Biochemist: How does a small protein grip a patch of greasy helical side chains while also accommodating the lysines and hydroxyl groups among them? The target is a DUF2383 domain-containing protein from Bacillales, and the binder is a 63-residue, three-helix minibinder.

Target: MDNHSVAKELNKFLKGIYMGIHAYEHFIEKLDDEGVRAEFQRMQQEHKHNAALIAERIQNLGAVPADDEGIAGSIQGYISSLFLPDSQDAIVDKTLTGEDYYAIQMSEENVRGDLDPESRRLVETVLDTDRKHVEYLNTLKGRV

Starting binder: MTVKEALKKAVDEVAAETDESTSTEEKGRLLLAKVEAIQEEYPDQDPDLIFIIKAYIAIYLIN

In silico complex, binder last:
Amino acid sequence: MDNHSVAKELNKFLKGIYMGIHAYEHFIEKLDDEGVRAEFQRMQQEHKHNAALIAERIQNLGAVPADDEGIAGSIQGYISSLFLPDSQDAIVDKTLTGEDYYAIQMSEENVRGDLDPESRRLVETVLDTDRKHVEYLNTLKGRV
Amino acid sequence: MTVKEALKKAVDEVAAETDESTSTEEKGRLLLAKVEAIQEEYPDQDPDLIFIIKAYIAIYLIN
């Protein structure tokens, strides 16, 4: 099991989590329903917690975790200014798409078997978080 | 020019080429095309950043 290769894959994963955190930031700013906004804040905090766990795992593998600051975050904000504000329904749909994207990427990593047991456990924790988020988001669409 | 500078220029170009009547989907596709051109011009510079930005546009902005 090559620590460098595992850390490299986890860093790709971490960057995706940061992308989602930034997307949540913009959606929270646009949500008017206080209850929905509070739930989006909670989901964002869970992604932040998972990002921290992945970053710590990368450090323990002897590598440097990707940095959320700088280019990616400021560019996402600049890009988002090009678009009109979204409705709550559109925000929910986009967030569902984002959670599904993470689940697909993480499932592919698990299937390849490139991760050591501890790293696999962390990925499974993030997948469980995504499943809970999808469950909540579907209640907003009235889906069963 | 850095990839960051090129990405900001691409955003400015889309803004200049579009207006309030241009759909979110069309703005997103125009921007995605420009990001793909940047990727071709700078293939070894910040490939993970380019991938993340393309995913951001496709997932969170166009959809």

Structural biologist: Every structure and binding outcome here is a computed prediction, not a measurement.

Biochemist: The first round pairs A55Y with N63Y. Binder A55 touches target M19, and N63 hydrogen-bonds to target T97. What does that do to binding?

Structural biologist: Predicted binding weakens. The binder cannot be placed reliably. Tyrosine may overfill the alanine's space, but either mutation could be responsible.

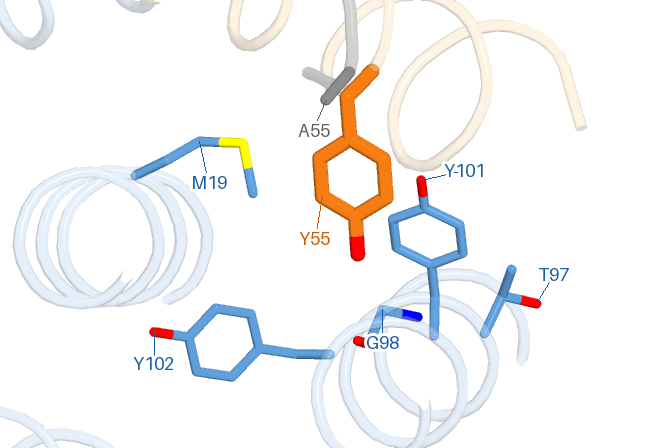
A55Y near target M19 and Y101, with the old side chain gray, the new one orange and target residues blue. Throughout, dashed lines are the polar contacts of just the one model drawn; a bond that most other predictions lack is treated as absent in the text.

Biochemist: What happens with L61R and N63K? Binder L61 meets target I79 and F83 and makes a backbone hydrogen bond with K94; N63 meets target T97.

Structural biologist: Binding is expected to drop. No dependable arrangement emerges, perhaps because added positive charge suits neither the hydrophobic patch nor target K94.

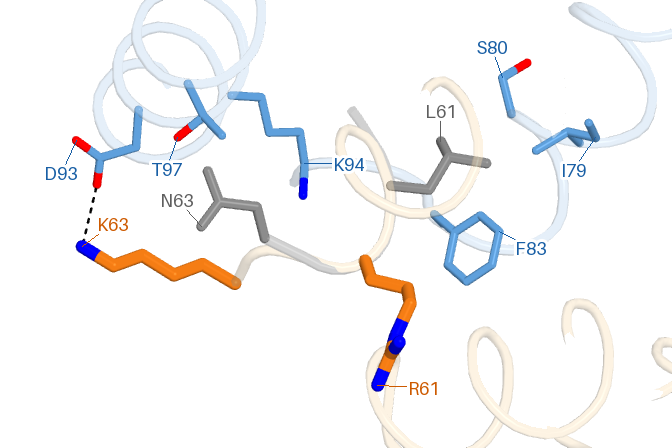
L61R and N63K near target I79, F83, K94 and T97.

Biochemist: Binder T24 rests on target F83. Where does T24Y stand against the running best?

Structural biologist: Behind it in the predictions. The docking becomes uncertain, possibly because a second ring lacks room there.

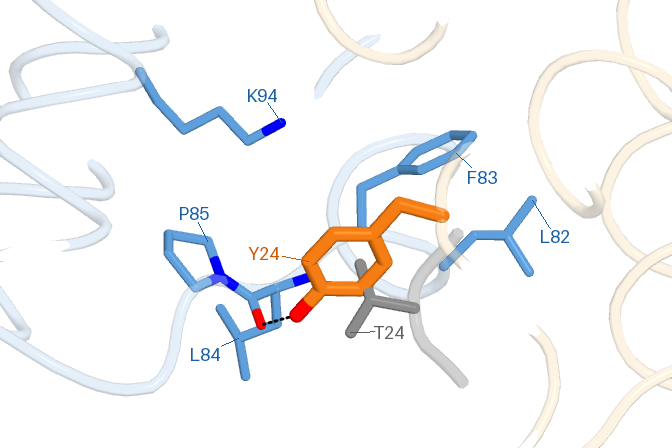
T24Y near target L82, F83 and L84.

Biochemist: Evaluate G28Y with N63E. Binder G28 grazes target F83, and N63 bonds to target T97.

Structural biologist: A far worse predicted binder, with no convincing placement. A ring replacing glycine could disrupt helix packing, though the glutamate may contribute.

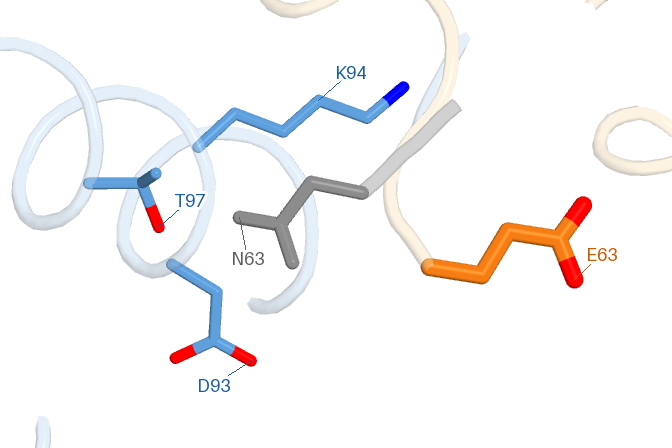
N63E overlaid on the earlier pose, near target D93, K94 and T97.

Biochemist: Binder I59 lies against target T97 and Y101. Is I59L better, worse or the same?

Structural biologist: Worse, as modelled. Leucine only brushes target K94, T97 and G98, while binder Y60 trades target M19, A23 and G98 for F83. Branching next to the backbone may help seat this stretch of helix.

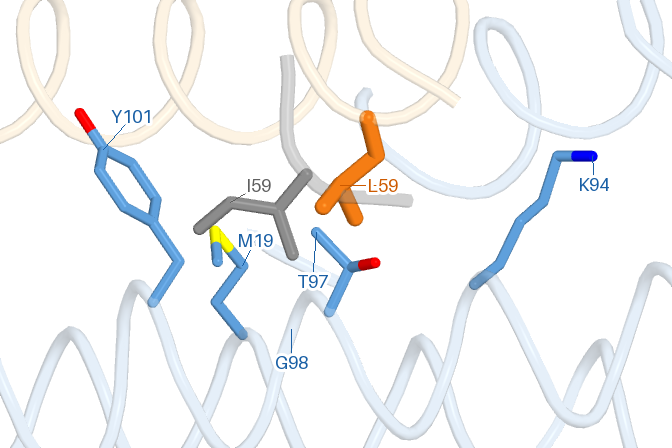
I59L near target T97, G98 and Y101.

Biochemist: Binder L7 touches target I75, while K27 touches target F83 and hydrogen-bonds to the L82 backbone. What follows from L7I with K27E?

Structural biologist: Much weaker predicted binding. There is no trustworthy complex to inspect. A carboxylate may be unwelcome beside target F83, but L7I is not cleared.

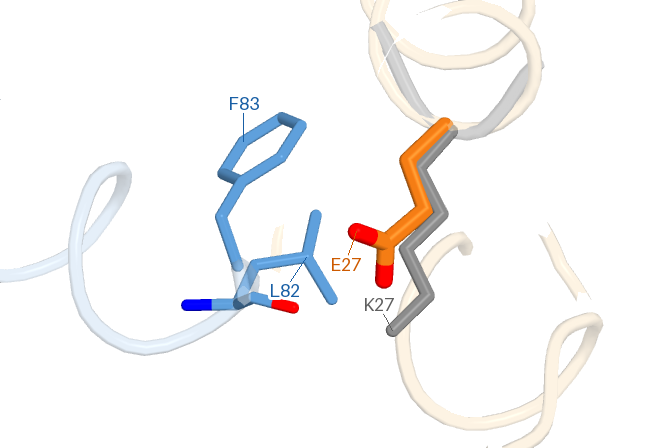
K27E overlaid on the earlier pose, near target L82 and F83.

Biochemist: What if N63M alone replaces the asparagine bonded to target T97?

Structural biologist: Predicted binding is roughly unchanged, so the starting design stays. Methionine merely skims target D93, suggesting that the hydrogen bond is dispensable.

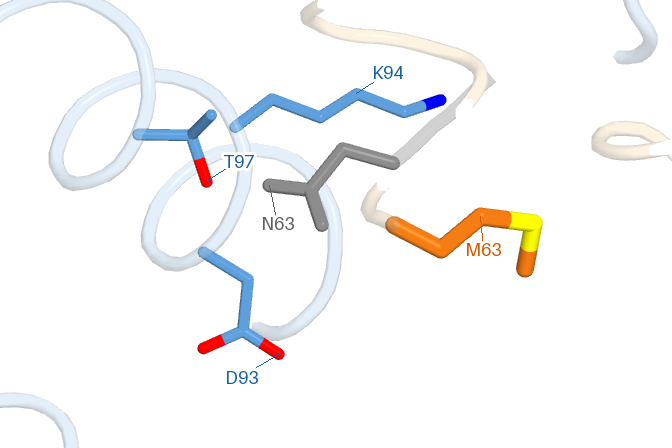
N63M near target D93, K94 and T97.

Biochemist: Binder K8 lies along target I75 and Y78, and D48 forms a salt bridge with target K15. Where does K8D with D48G stand?

Structural biologist: Behind the running best, by prediction. The binder shifts: D8 hydrogen-bonds to target S74, G48 has no stable partner, and D12 leaves target Y78. The new bonds apparently cannot repay the lost packing and charge pairing.

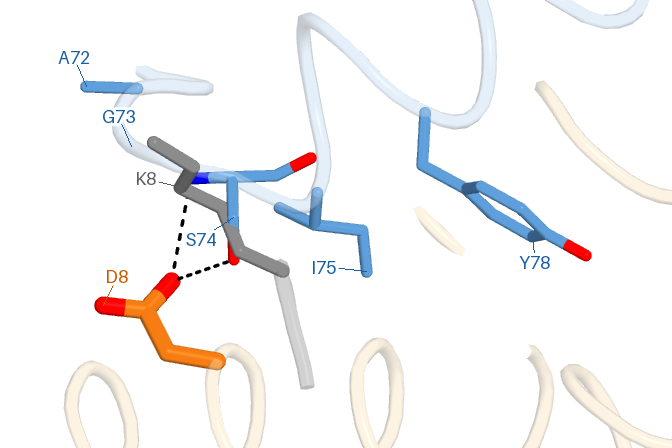
K8D near target S74, I75 and Y78.

Biochemist: Evaluate K27I with I59V. The lysine contacts target L82 and F83, and the isoleucine target T97 and Y101.

Structural biologist: A far better predicted binder, and both mutations carry forward. I27 sits on target F83, while V59 meets target M19, T97 and Y101. Binder V14 and A15 also reach F83 as T24 leaves it, and L61 gains target L84. A nonpolar cradle for F83 may help, and valine keeps isoleucine's branch point, but neither mutation can take sole credit.

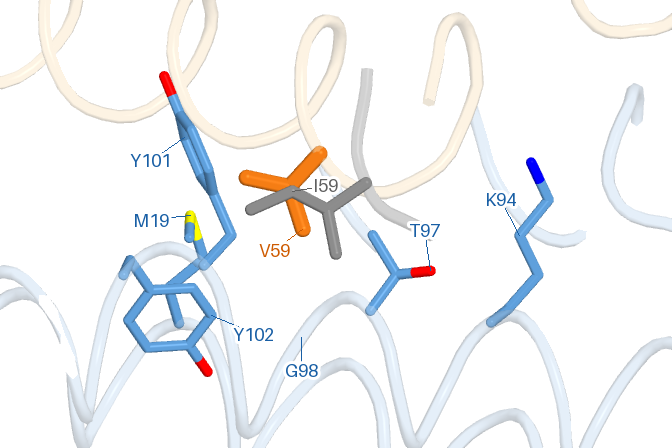
I59V near target M19, T97 and Y101.

Biochemist: Binder L31 touches target I79. Is L31W better, worse or the same?

Structural biologist: Far worse in the prediction. No reliable binding mode remains; the indole is probably too bulky.

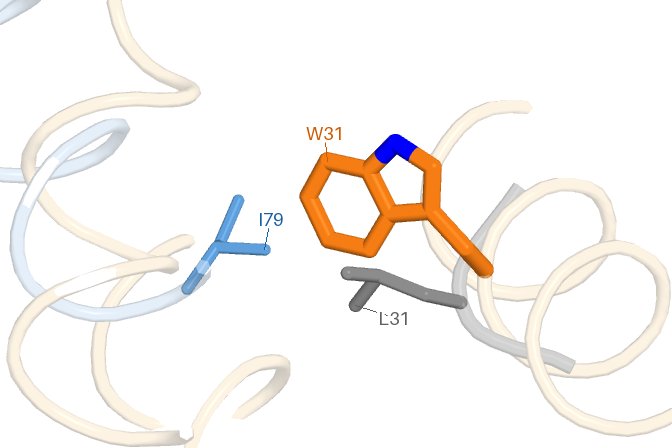
L31W overlaid on the earlier pose, near target I79.

Biochemist: Binder Y56 contacts target M19, Q76 and I79 and hydrogen-bonds to S80. What consequence does Y56E have?

Structural biologist: Computed binding becomes much weaker, and the placement is unresolved. Glutamate removes a broad ring and probably puts charge against nonpolar surface.

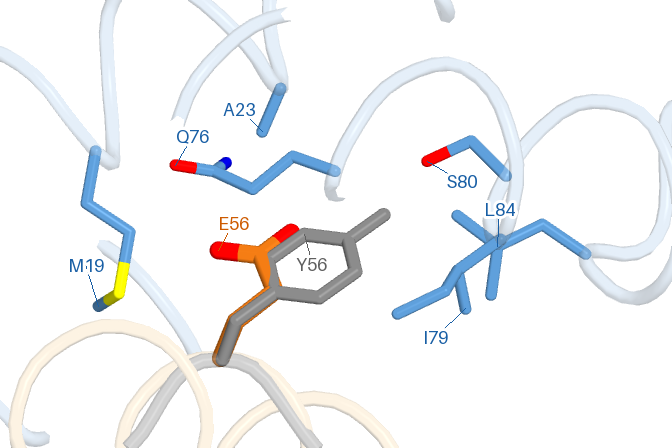
Y56E overlaid on the earlier pose, near target M19, Q76, I79 and S80.

Biochemist: What happens with I27P and L31Y, replacing side chains that touch target F83 and I79, respectively?

Structural biologist: Expected binding falls sharply, leaving no credible docking. Proline could distort the binder's second helix, tyrosine could crowd the interface, or both.

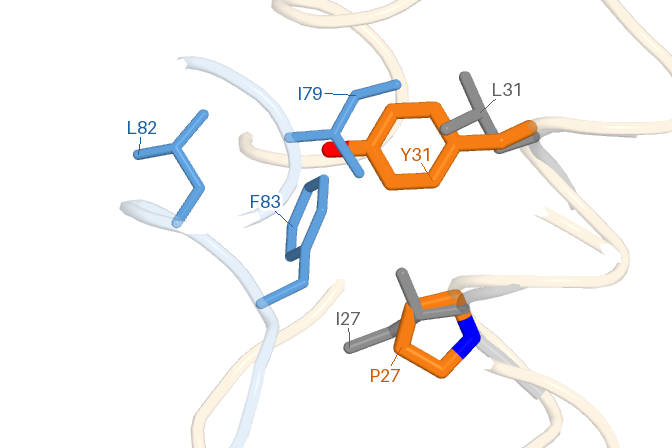
I27P and L31Y overlaid on the earlier pose, near target I79, L82 and F83.

Biochemist: Binder I53 rests against target I75. Where does I53Y stand?

Structural biologist: Far behind the running best, as computed. Yet tyrosine touches target A72, I75, Q76 and I79 and hydrogen-bonds to the A72 and Q76 backbones. Binder L7 loses target I75 and L61 loses target I79, so the ring may disturb the wider fit.

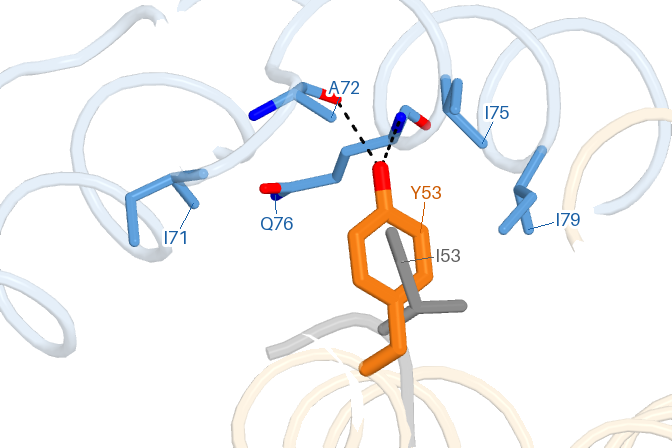
I53Y near target A72, I75, Q76 and I79.

Biochemist: Evaluate V11I, where the valine sits among target Y78, I79 and F83.

Structural biologist: A better predicted binder, and the new running best. Isoleucine keeps those partners, although binder L7 loses target I75. The extra carbon plausibly fills the space more snugly.

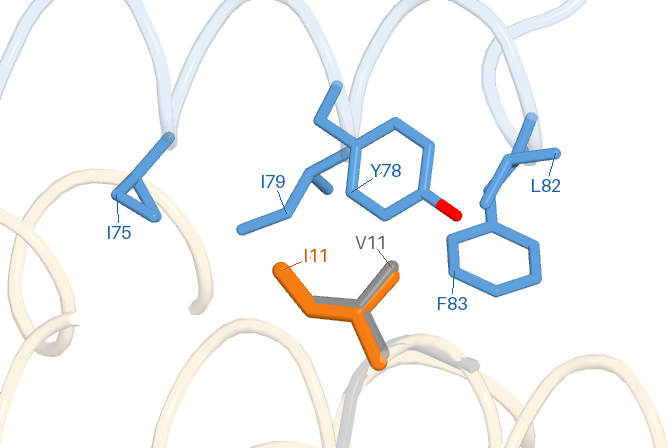
V11I near target Y78, I79 and F83.

Biochemist: Binder I11 occupies that cluster, and I52 touches target K15. Is I11M with I52V better, worse or the same?

Structural biologist: Far worse, by prediction. M11 exchanges target F83 for I75, and V52 only grazes target M19 and Q76. Either methionine's flexibility or valine's shorter reach could loosen the packing.

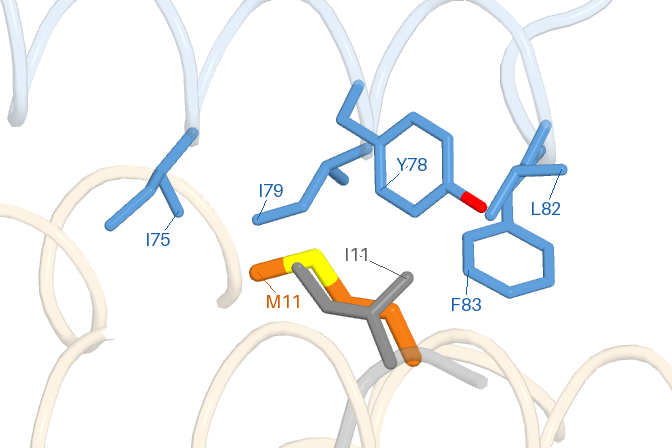
I11M near target I75, Y78, I79 and F83.

Biochemist: What does I53F do, replacing the isoleucine on target I75?

Structural biologist: Modelled binding becomes much weaker. The ring reaches target A72, I75 and I79, but binder L49 loses target I71 and L61 loses target I79. Both aromatics fare badly here, which implicates bulk rather than the hydroxyl.

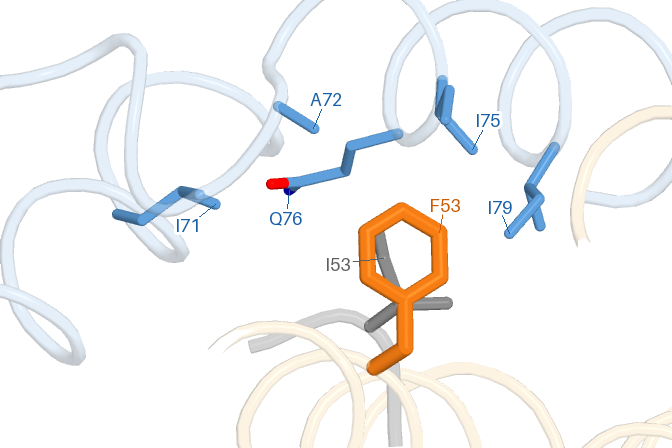
I53F near target I71, A72, I75 and I79.

Biochemist: Binder D12 touches and hydrogen-bonds to target Y78. What happens with D12L?

Structural biologist: Predicted binding gets weaker. Leucine still touches the tyrosine but cannot supply the hydrogen bond, the likely cost.

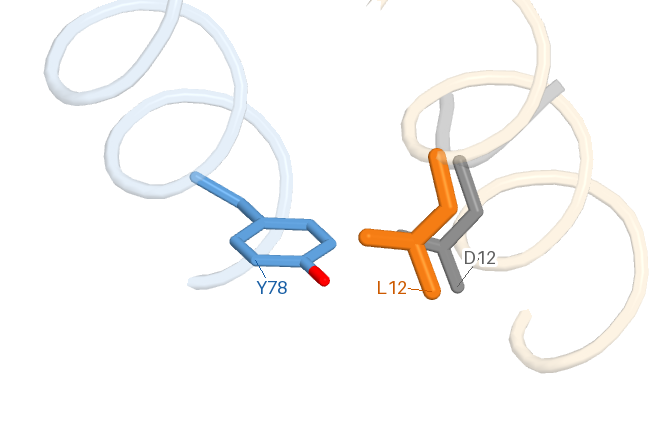
D12L near target Y78.

Biochemist: Which design is best overall?

Structural biologist: The one carrying V11I, K27I and I59V, predicted to bind far better than the start, with a confidently modelled interface.

Final binder: MTVKEALKKAIDEVAAETDESTSTEEIGRLLLAKVEAIQEEYPDQDPDLIFIIKAYIAVYLIN

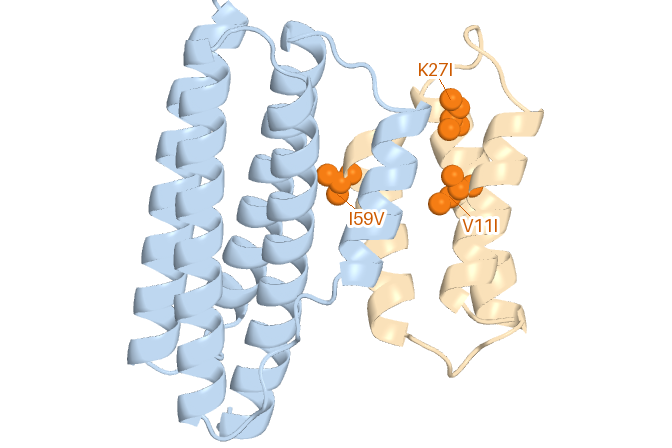
The final complex, with the target pale blue, the binder pale orange, and binder I11, I27 and V59 as orange spheres.

Biochemist: What does this target want from a binder?

Structural biologist: The predictions favor moderately sized aliphatic side chains around target I75, Y78, I79 and F83, supplied by binder I11, I27, L31, I53 and L61, with V14 and A15 alongside. Facing target T97 and Y101, they favor a beta-branched residue at binder position 59, though valine's gain comes only together with I27. Binder Y56 provides an apparently important ring, and Y60, never mutated, covers target A23, F27, K94 and G98.

They also favor keeping selected polar pairs: binder D12 with target Y78, Y56 with target S80 and, less certainly, D48 with target K15. The hydrogen bond from binder N63 seems optional.

They disfavor aromatics at binder positions 24, 31 and 53, leucine at 59 and glutamate at 56. Paired mutations also cast doubt on glutamate or proline at 27 and arginine at 61. A side chain that preserves its neighbors' fit appears to be worth more than one that gains contacts at their expense.